# Mutating a minibinder against a TetR/AcrR family regulator

The target was a TetR/AcrR family transcriptional regulator from Actinomycetes.

Target sequence: MAIAQTPHTRNTERTRRAVLDATARALATHGGGVTLVSIAEEAGVSKGGLLHHYPTRSVLLLAVATDALERFREEVMRFLDLSENHPGKVLRAYVRALCGGSAEAMNFFAHSGLWNSVHMVPGVAEATRADAEQWADAFAQDGLHPDCILVVQYAAEGMATAAHYDPSITADRLAHTRELLIALTNRNAP

Starting binder sequence: MAEALARLRKMLRAMRRVVRRWFRSSDDDDDDDDENRRRYKLVLELAFYGIFRQVLNQFFFGGQ

Here is the predicted structure of the unmutated complex.
Amino acid sequence: MAIAQTPHTRNTERTRRAVLDATARALATHGGGVTLVSIAEEAGVSKGGLLHHYPTRSVLLLAVATDALERFREEVMRFLDLSENHPGKVLRAYVRALCGGSAEAMNFFAHSGLWNSVHMVPGVAEATRADAEQWADAFAQDGLHPDCILVVQYAAEGMATAAHYDPSITADRLAHTRELLIALTNRNAP
Amino acid sequence: MAEALARLRKMLRAMRRVVRRWFRSSDDDDDDDDENRRRYKLVLELAFYGIFRQVLNQFFFGGQ
């Protein structure tokens, strides 16, 4: 029997989303000094409601880090071109997202305030390492030479990073870099 | 600290070799050589920025 989500279940999911979003914003803006009370207030939930979902600061911060990793991957995957029939489909999606295609994906590399705040939290290092391994596996399974993956991946990440700090990086520069890196993935094809 | 710097140096050397190989032999035309030099520098600089961010995160925020 297909039962629609109850009002309680929908409210629970909205509360989780609101708390995670408020926490990520607060960490990016203010760093690790934010309190659970201030986060609950910004999220529009009671402190008790927040604690129901995230009983401790560490649990909340780990969930925020995990959510950020998940959302970045989801955003990059929106840039897959399923019509492509040659190696490198995932890496090209990565390049498209990071080289001007997605402000959300590019901001992942700009939010050092978030990562400064969560790096010591139990479980975050493990989650980050597991995420990096998932990316490495995805690129490797996509049929590209390891040297191509090495160069193109880090160059795309470098562009997203540089665009945050260097106002001379225009939309034209981002597009040029995107085209160049995509062309490099095609040189590794048979 | 010393191990991380050695790993960084090794990665930079590998990247320089790969990028040089990609742009070294595309054409003998002078215009193509100048454009390939620009592309070489752009790709290398960007890859360096990406590695540097990764190393900084490991030194200051994760140490893994």
């Amino acid at each position: 029997m297909a039962i629609a989500q109850t009002p309680h279940t929908r409210n629970t999911e909205r509360t989780r989303r609101a708390v995670l979003d408020a926490t990520a914003r607060a960490l990016a803006t203010h760093g690790g000094g934010v309190t659970l009370v201030s986060i609950a207030e910004e999220a529009g939930v009671s402190k008790g409601g927040l604690l129901h979902h995230y009983p401790t600061r560490s649990v909340l911060l780990l969930a925020v880090a995990t959510d950020a990793l998940e959302r970045f991957r989801e955003e990059v995957m929106r840039f897959l071109d399923l019509s492509e029939n040659h190696p490198g489909k995932v890496l090209r999606a990565y390049v498209r997202a990071l080289c001007g295609g997605s402000a959300e994906a590019m901001n992942f590399f700009a939010h050092s305030g978030l990562w400064n705040s969560v790096h010591m939290v139990p479980g975050v290092a493990e989650a980050t390492r597991a995420d990096a391994e998932q990316w490495a596996d995805a690129f490797a399974q996509d049929g590209l030479h390891p040297d191509c993956i090495l160069v193109v991946q880090y160059a795309a990440e470098g562009m997203a990073t540089a665009a945050h700090y260097d106002p001379s990086i225009t939309a034209d520069r981002l597009a040029h870099t995107r085209e160049l890196l995509i062309a490099l993935t095609n040189r590794n094809a048979p | 600290m010393a191990e991380a710097l050695a790993r960084l140096r090794k990665m930079l050397r590998a990247m320089r070799r790969v990028v040089r190989r990609w742009f070294r032999s595309s054409d003998d035309d002078d215009d193509d050589d100048d454009e390939n030099r620009r592309r070489y520098k752009l790709v290398l600089e960007l890859a360096f920025y990406g590695i540097f961010r990764q190393v900084l995160n490991q030194f200051f925020f994760g140490g893994q």

All structures and outcomes here were computed, so they are plausible predictions that no measurement has confirmed.

## 1. G50H and R53V

The first candidate combined G50H and R53V in the binder's second helix, and it ranked far worse than the starting design, which remained the reference. G50 had grazed target Y154, E157 and G158, while R53 had rested against target F109 and T161 and hydrogen-bonded to the F109 backbone. The mutant could not be placed reliably. Histidine may have crowded a tight spot, and valine cannot make arginine's side-chain hydrogen bond, so either mutation could have been responsible.

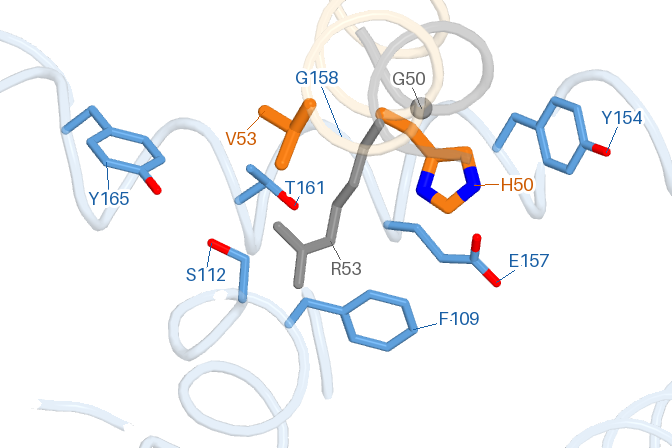
G50H and R53V near target F109, Y154, E157, G158 and T161, with old side chains gray, new ones orange and target residues blue. Each close-up shows one of several predicted models, with close polar atoms joined by dashes; the text follows the consensus of the predictions, so the two can differ.

## 2. F60M

F60M, near the end of the second helix, left the ranking essentially unchanged and was not kept. The phenylalanine had only brushed target H119, and methionine found no consistent partner. Binder F61 gained a backbone hydrogen bond to H119, without evident benefit.

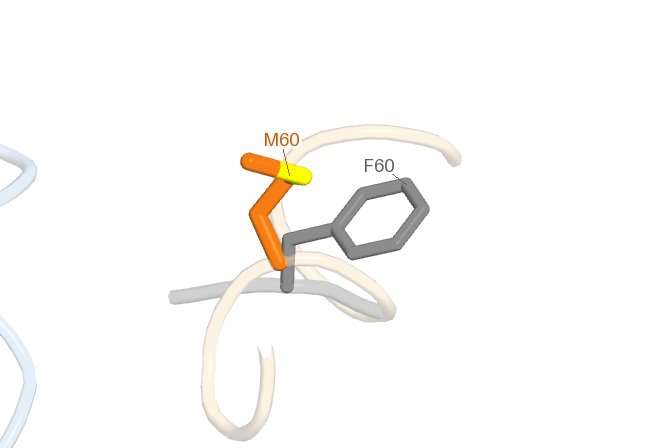
F60M, with no target residue near enough to be drawn.

## 3. Q64N

Q64N, at the binder's C-terminus, was expected neither to help nor to hurt. Glutamine had lain against target A125, whereas the shorter asparagine just reached target T128. The A125 contact apparently mattered little, and the reference kept Q64.

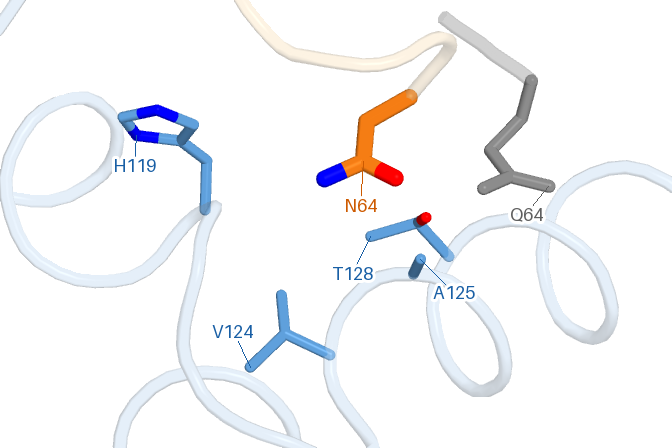
Q64N near target H119, V124, A125 and T128, with the old binder superimposed on the new pose.

## 4. A47Y

With A47Y in the second helix, the modelled interface deteriorated, and the mutation was dropped. The alanine had nestled against target Y154 and A155, but with tyrosine no dependable binding arrangement emerged. A space that suited a methyl group probably could not take an aromatic ring.

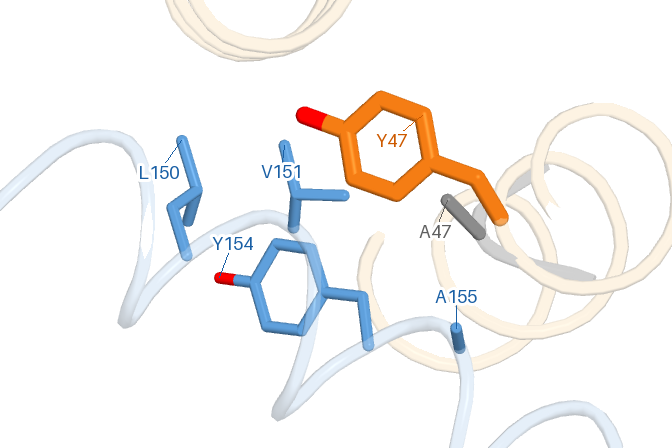
A47Y beside target L150, V151, Y154 and A155.

## 5. Y49I

The candidate carrying Y49I, also in the second helix, ranked better and became the reference. Tyrosine had contacted target G158 and A162; isoleucine kept G158 and exchanged A162 for T161. These small residues on a target helix may be easier to cover with a compact aliphatic side chain than with a long, rigid phenol. Elsewhere, binder W22 picked up a contact with target P190.

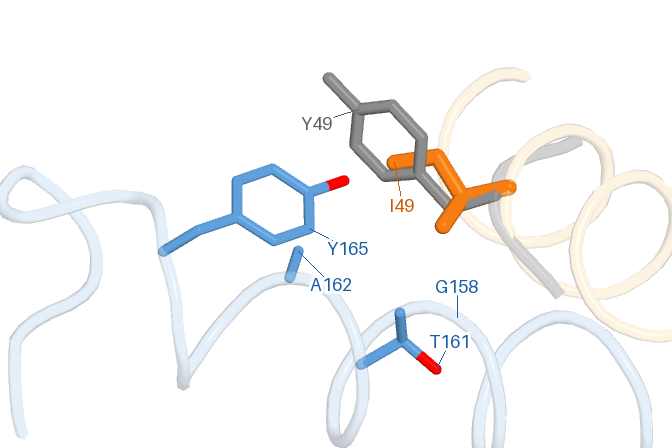
Y49I with target G158, T161, A162 and Y165.

## 6. V18T and I49L

Pairing V18T in the first helix with I49L in the second gave what was expected to be a stronger binder, and both were carried forward. L49 spanned target G158, T161 and A162, uniting the partners of the earlier tyrosine and isoleucine. T18 retained valine's contacts with target D147 and V151, while binder W22 lost target P190. Leucine's fuller coverage was a plausible explanation, but threonine's polarity might also have suited the neighbouring aspartate, and neither mutation was tried alone.

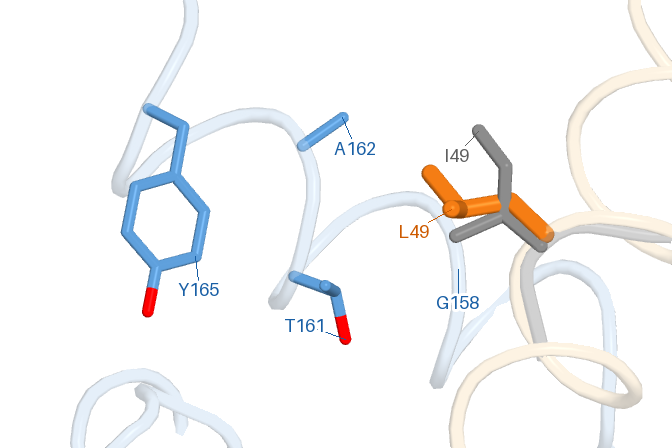
I49L facing target G158, T161, A162 and Y165.

## 7. W22A and L42Y

W22A in the first helix and L42Y in the second were together expected to hurt badly, so neither was kept. The tryptophan had spread across target C148, V151, L184, R187 and A189; alanine preserved only the backbone hydrogen bond to R187.

Binder L42 had merely skimmed target H176, T177 and L180, whereas Y42 leaned on T177 and L180 and hydrogen-bonded to target R173 and T177. Binder V43 also gained target L181. Given those additions, losing the broad hydrophobic face of the indole seemed the likelier cause, although the mutations were never separated.

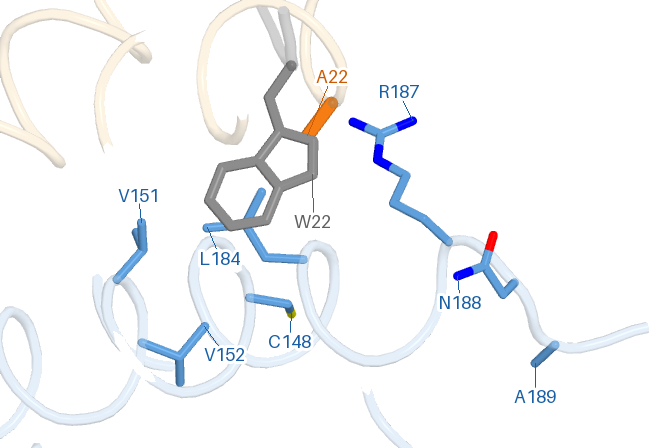
W22A among target C148, V151, L184, R187 and A189.

## 8. F60M and F61M

The double mutation F60M and F61M ranked level with the reference and was set aside. F60 had lacked a stable partner, but M60 met target N116 and H119 and made a backbone hydrogen bond to H119. At binder position 61, methionine kept H119 and traded N116 for target V124. The flexible side chains seemed to rearrange this end of the interface without net gain.

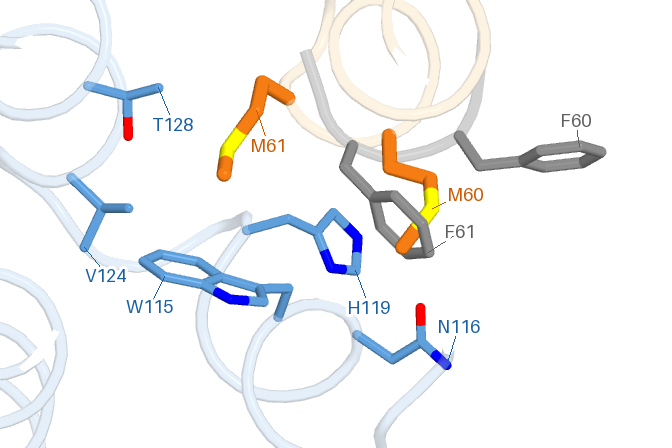
F60M and F61M near target W115, N116, H119, V124 and T128.

## 9. Q64N

Q64N, now on the reference containing T18 and L49, again made no appreciable difference and was not adopted. Here the glutamine had no persistent contact, while asparagine settled against target T128. Binder W22 also gained a hydrogen bond to the backbone of target N188, but these additions were not reflected in the ranking.

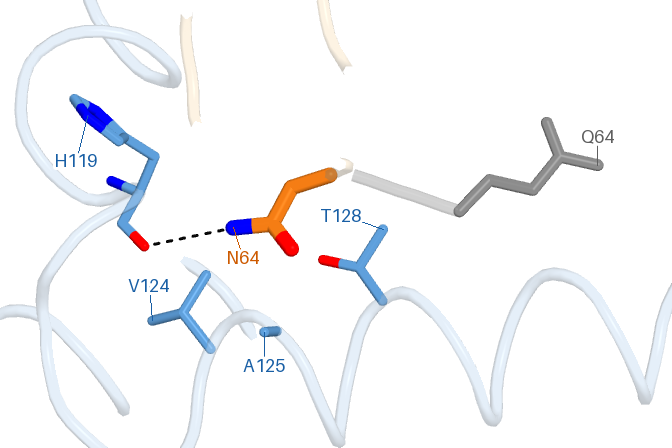
Q64N beside target H119, V124, A125 and T128, with the old binder overlaid on the new pose.

## 10. Q54N

After Q54N in the second helix, the modelled interface was about as good as before, and the reference stood. Both amides lay against target Y154, suggesting that either length could serve. Binder M15 lost its contact with target L150 at no apparent cost.

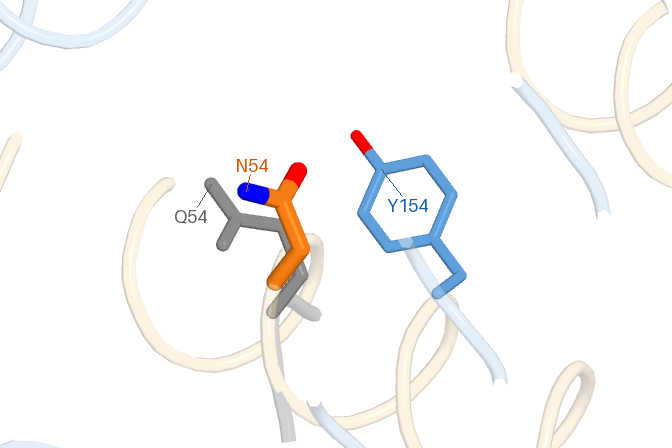
Q54N next to target Y154.

## 11. N57F

N57F, a turn further along that helix, left the predicted binding much the same. The asparagine had made no lasting contact, and phenylalanine reached target W115. Bringing aromatic rings together can bury useful surface, but it brought no clear advantage here, and N57 stayed.

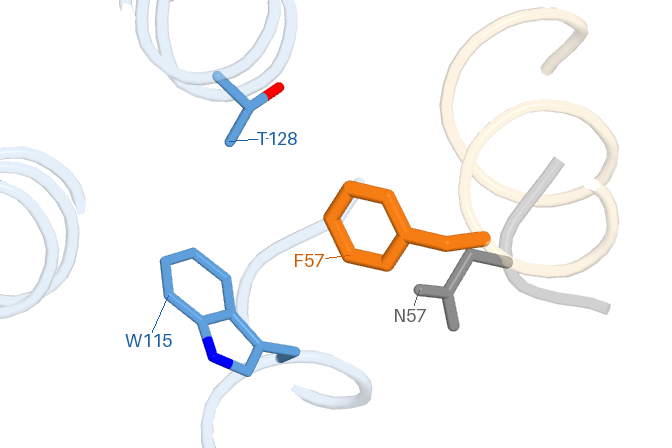
N57F with target W115 and T128.

## 12. F61L

The F61L candidate ranked alongside the reference and did not replace it. Phenylalanine had touched target N116 and H119, while leucine touched target H119, A125 and T128. Taken with the earlier methionine, this suggested that position 61 did not need an aromatic ring.

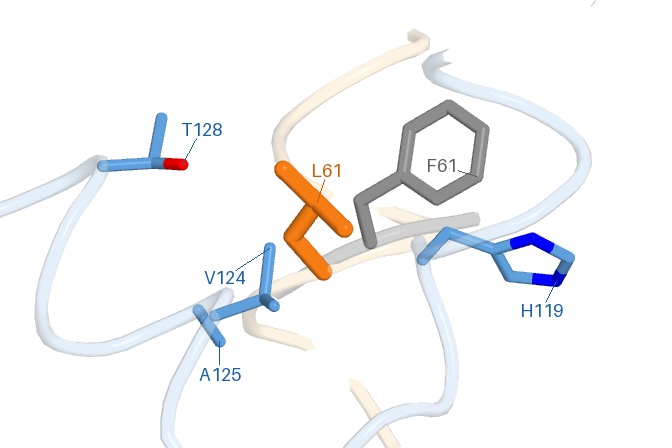
F61L near target H119, V124, A125 and T128, with the old binder aligned onto the new pose.

## 13. M11Q, D32E, F60M and F61M

With M11Q in the first helix and D32E, F60M and F61M in the second, the modelled interface improved, and all four entered the reference. M11 had contacted target L150 and Y154, whereas Q11 kept only L150. Neither acidic residue at binder position 32 engaged the target consistently. M60 lightly touched target N116 and H119, where F60 had had no regular partner, and M61 kept H119 while exchanging N116 for target V124 and A125.

The methionine pair alone had been neutral on the same reference in candidate 8, which pointed to M11Q, D32E or an effect of the combination. The contacts did not explain the gain.

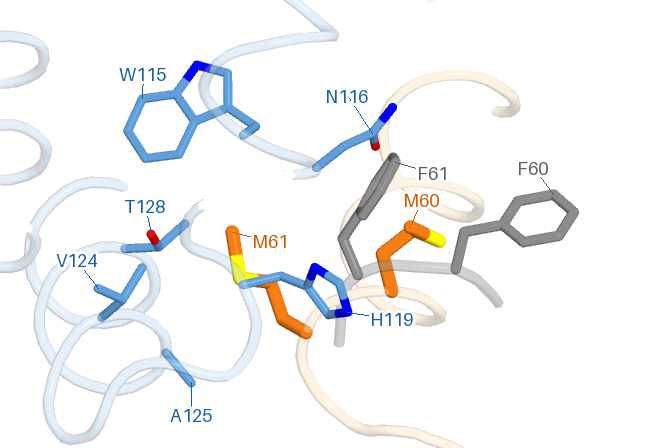
F60M and F61M alongside target N116, H119, V124 and A125.

## 14. R39Y and G50Y

R39Y and G50Y, both in the second helix, produced a candidate expected to be a much weaker binder, and it was discarded. R39 had rested on target L180, and G50 had sat in glancing contact with target Y154, E157 and G158. The mutant's placement was too uncertain to interpret. As in candidate 1, a ring at position 50 may have held the helices apart, though each time a second mutation could have contributed.

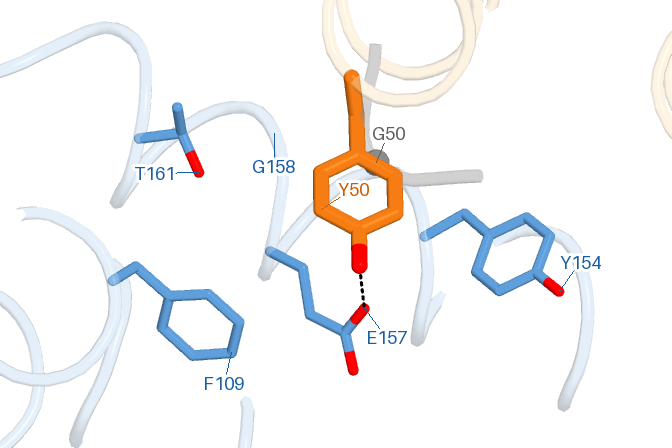
G50Y opposite target F109, Y154, E157, G158 and T161.

## 15. M15V

M15V, in the first helix, ranked neither better nor worse, so methionine was retained. It had reached target L150, V151 and Y154, while the shorter valine held only L150 and V151. Reaching Y154 from this position appeared dispensable.

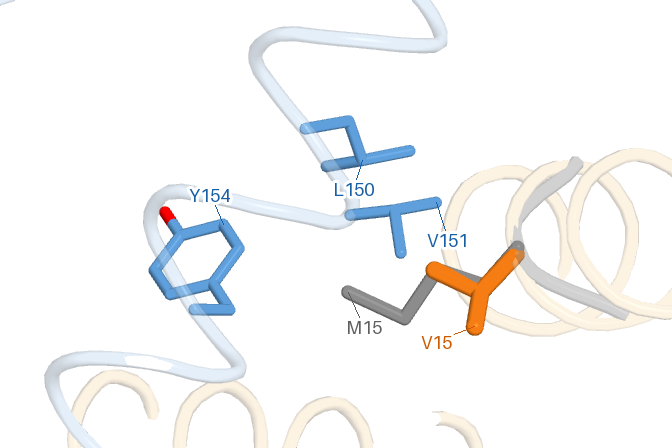
M15V beside target L150, V151 and Y154.

## The final design

Candidate 13 was the best overall. It carried M11Q, V18T, D32E, Y49L, F60M and F61M relative to the starting design, ranked far better than that design, and had a confidently predicted interface.

Final binder sequence: MAEALARLRKQLRAMRRTVRRWFRSSDDDDDEDDENRRRYKLVLELAFLGIFRQVLNQFMMGGQ

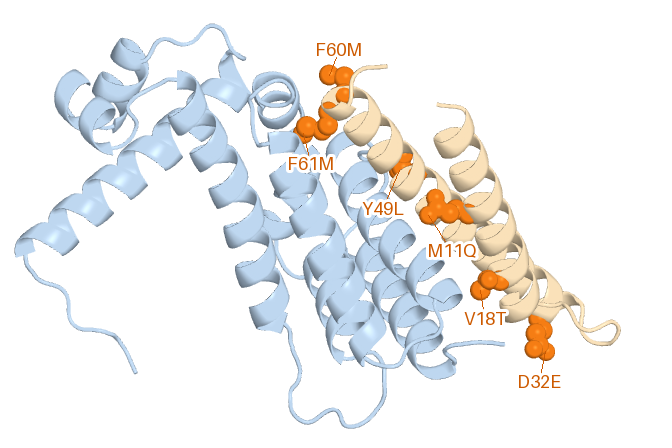
The whole final complex, with the target pale blue, the binder pale orange and side chains that differ from the start as orange spheres.

## What this target wants from a binder

The predictions favored two helices presenting a largely hydrophobic face to the target helices bearing V151 to A162 and L180 to R187. On the binder's first helix, W22 appeared to be the anchor, setting a large aromatic surface against target C148, V151, L184 and R187. Binder V19, F23 and either methionine or valine at 15 extended that patch. Polar residues fitted beside target D147, where binder T18 made contact and R17 formed a salt bridge in the final model.

On the second helix, V43, L46 and I51 supplied nonpolar contacts, though they were never varied. The favored pattern was a small residue at 47, an aliphatic one at 49 (leucine in the best design) and probably glycine at 50, with R53 retained against target F109 and T161. Positions 54, 57, 60, 61 and 64 tolerated the mutations tried, and extra contacts there did not by themselves help. The predictions argued against bulk at 47 and, on the less direct evidence of paired mutations, against placing a ring at 50 or removing the tryptophan at 22.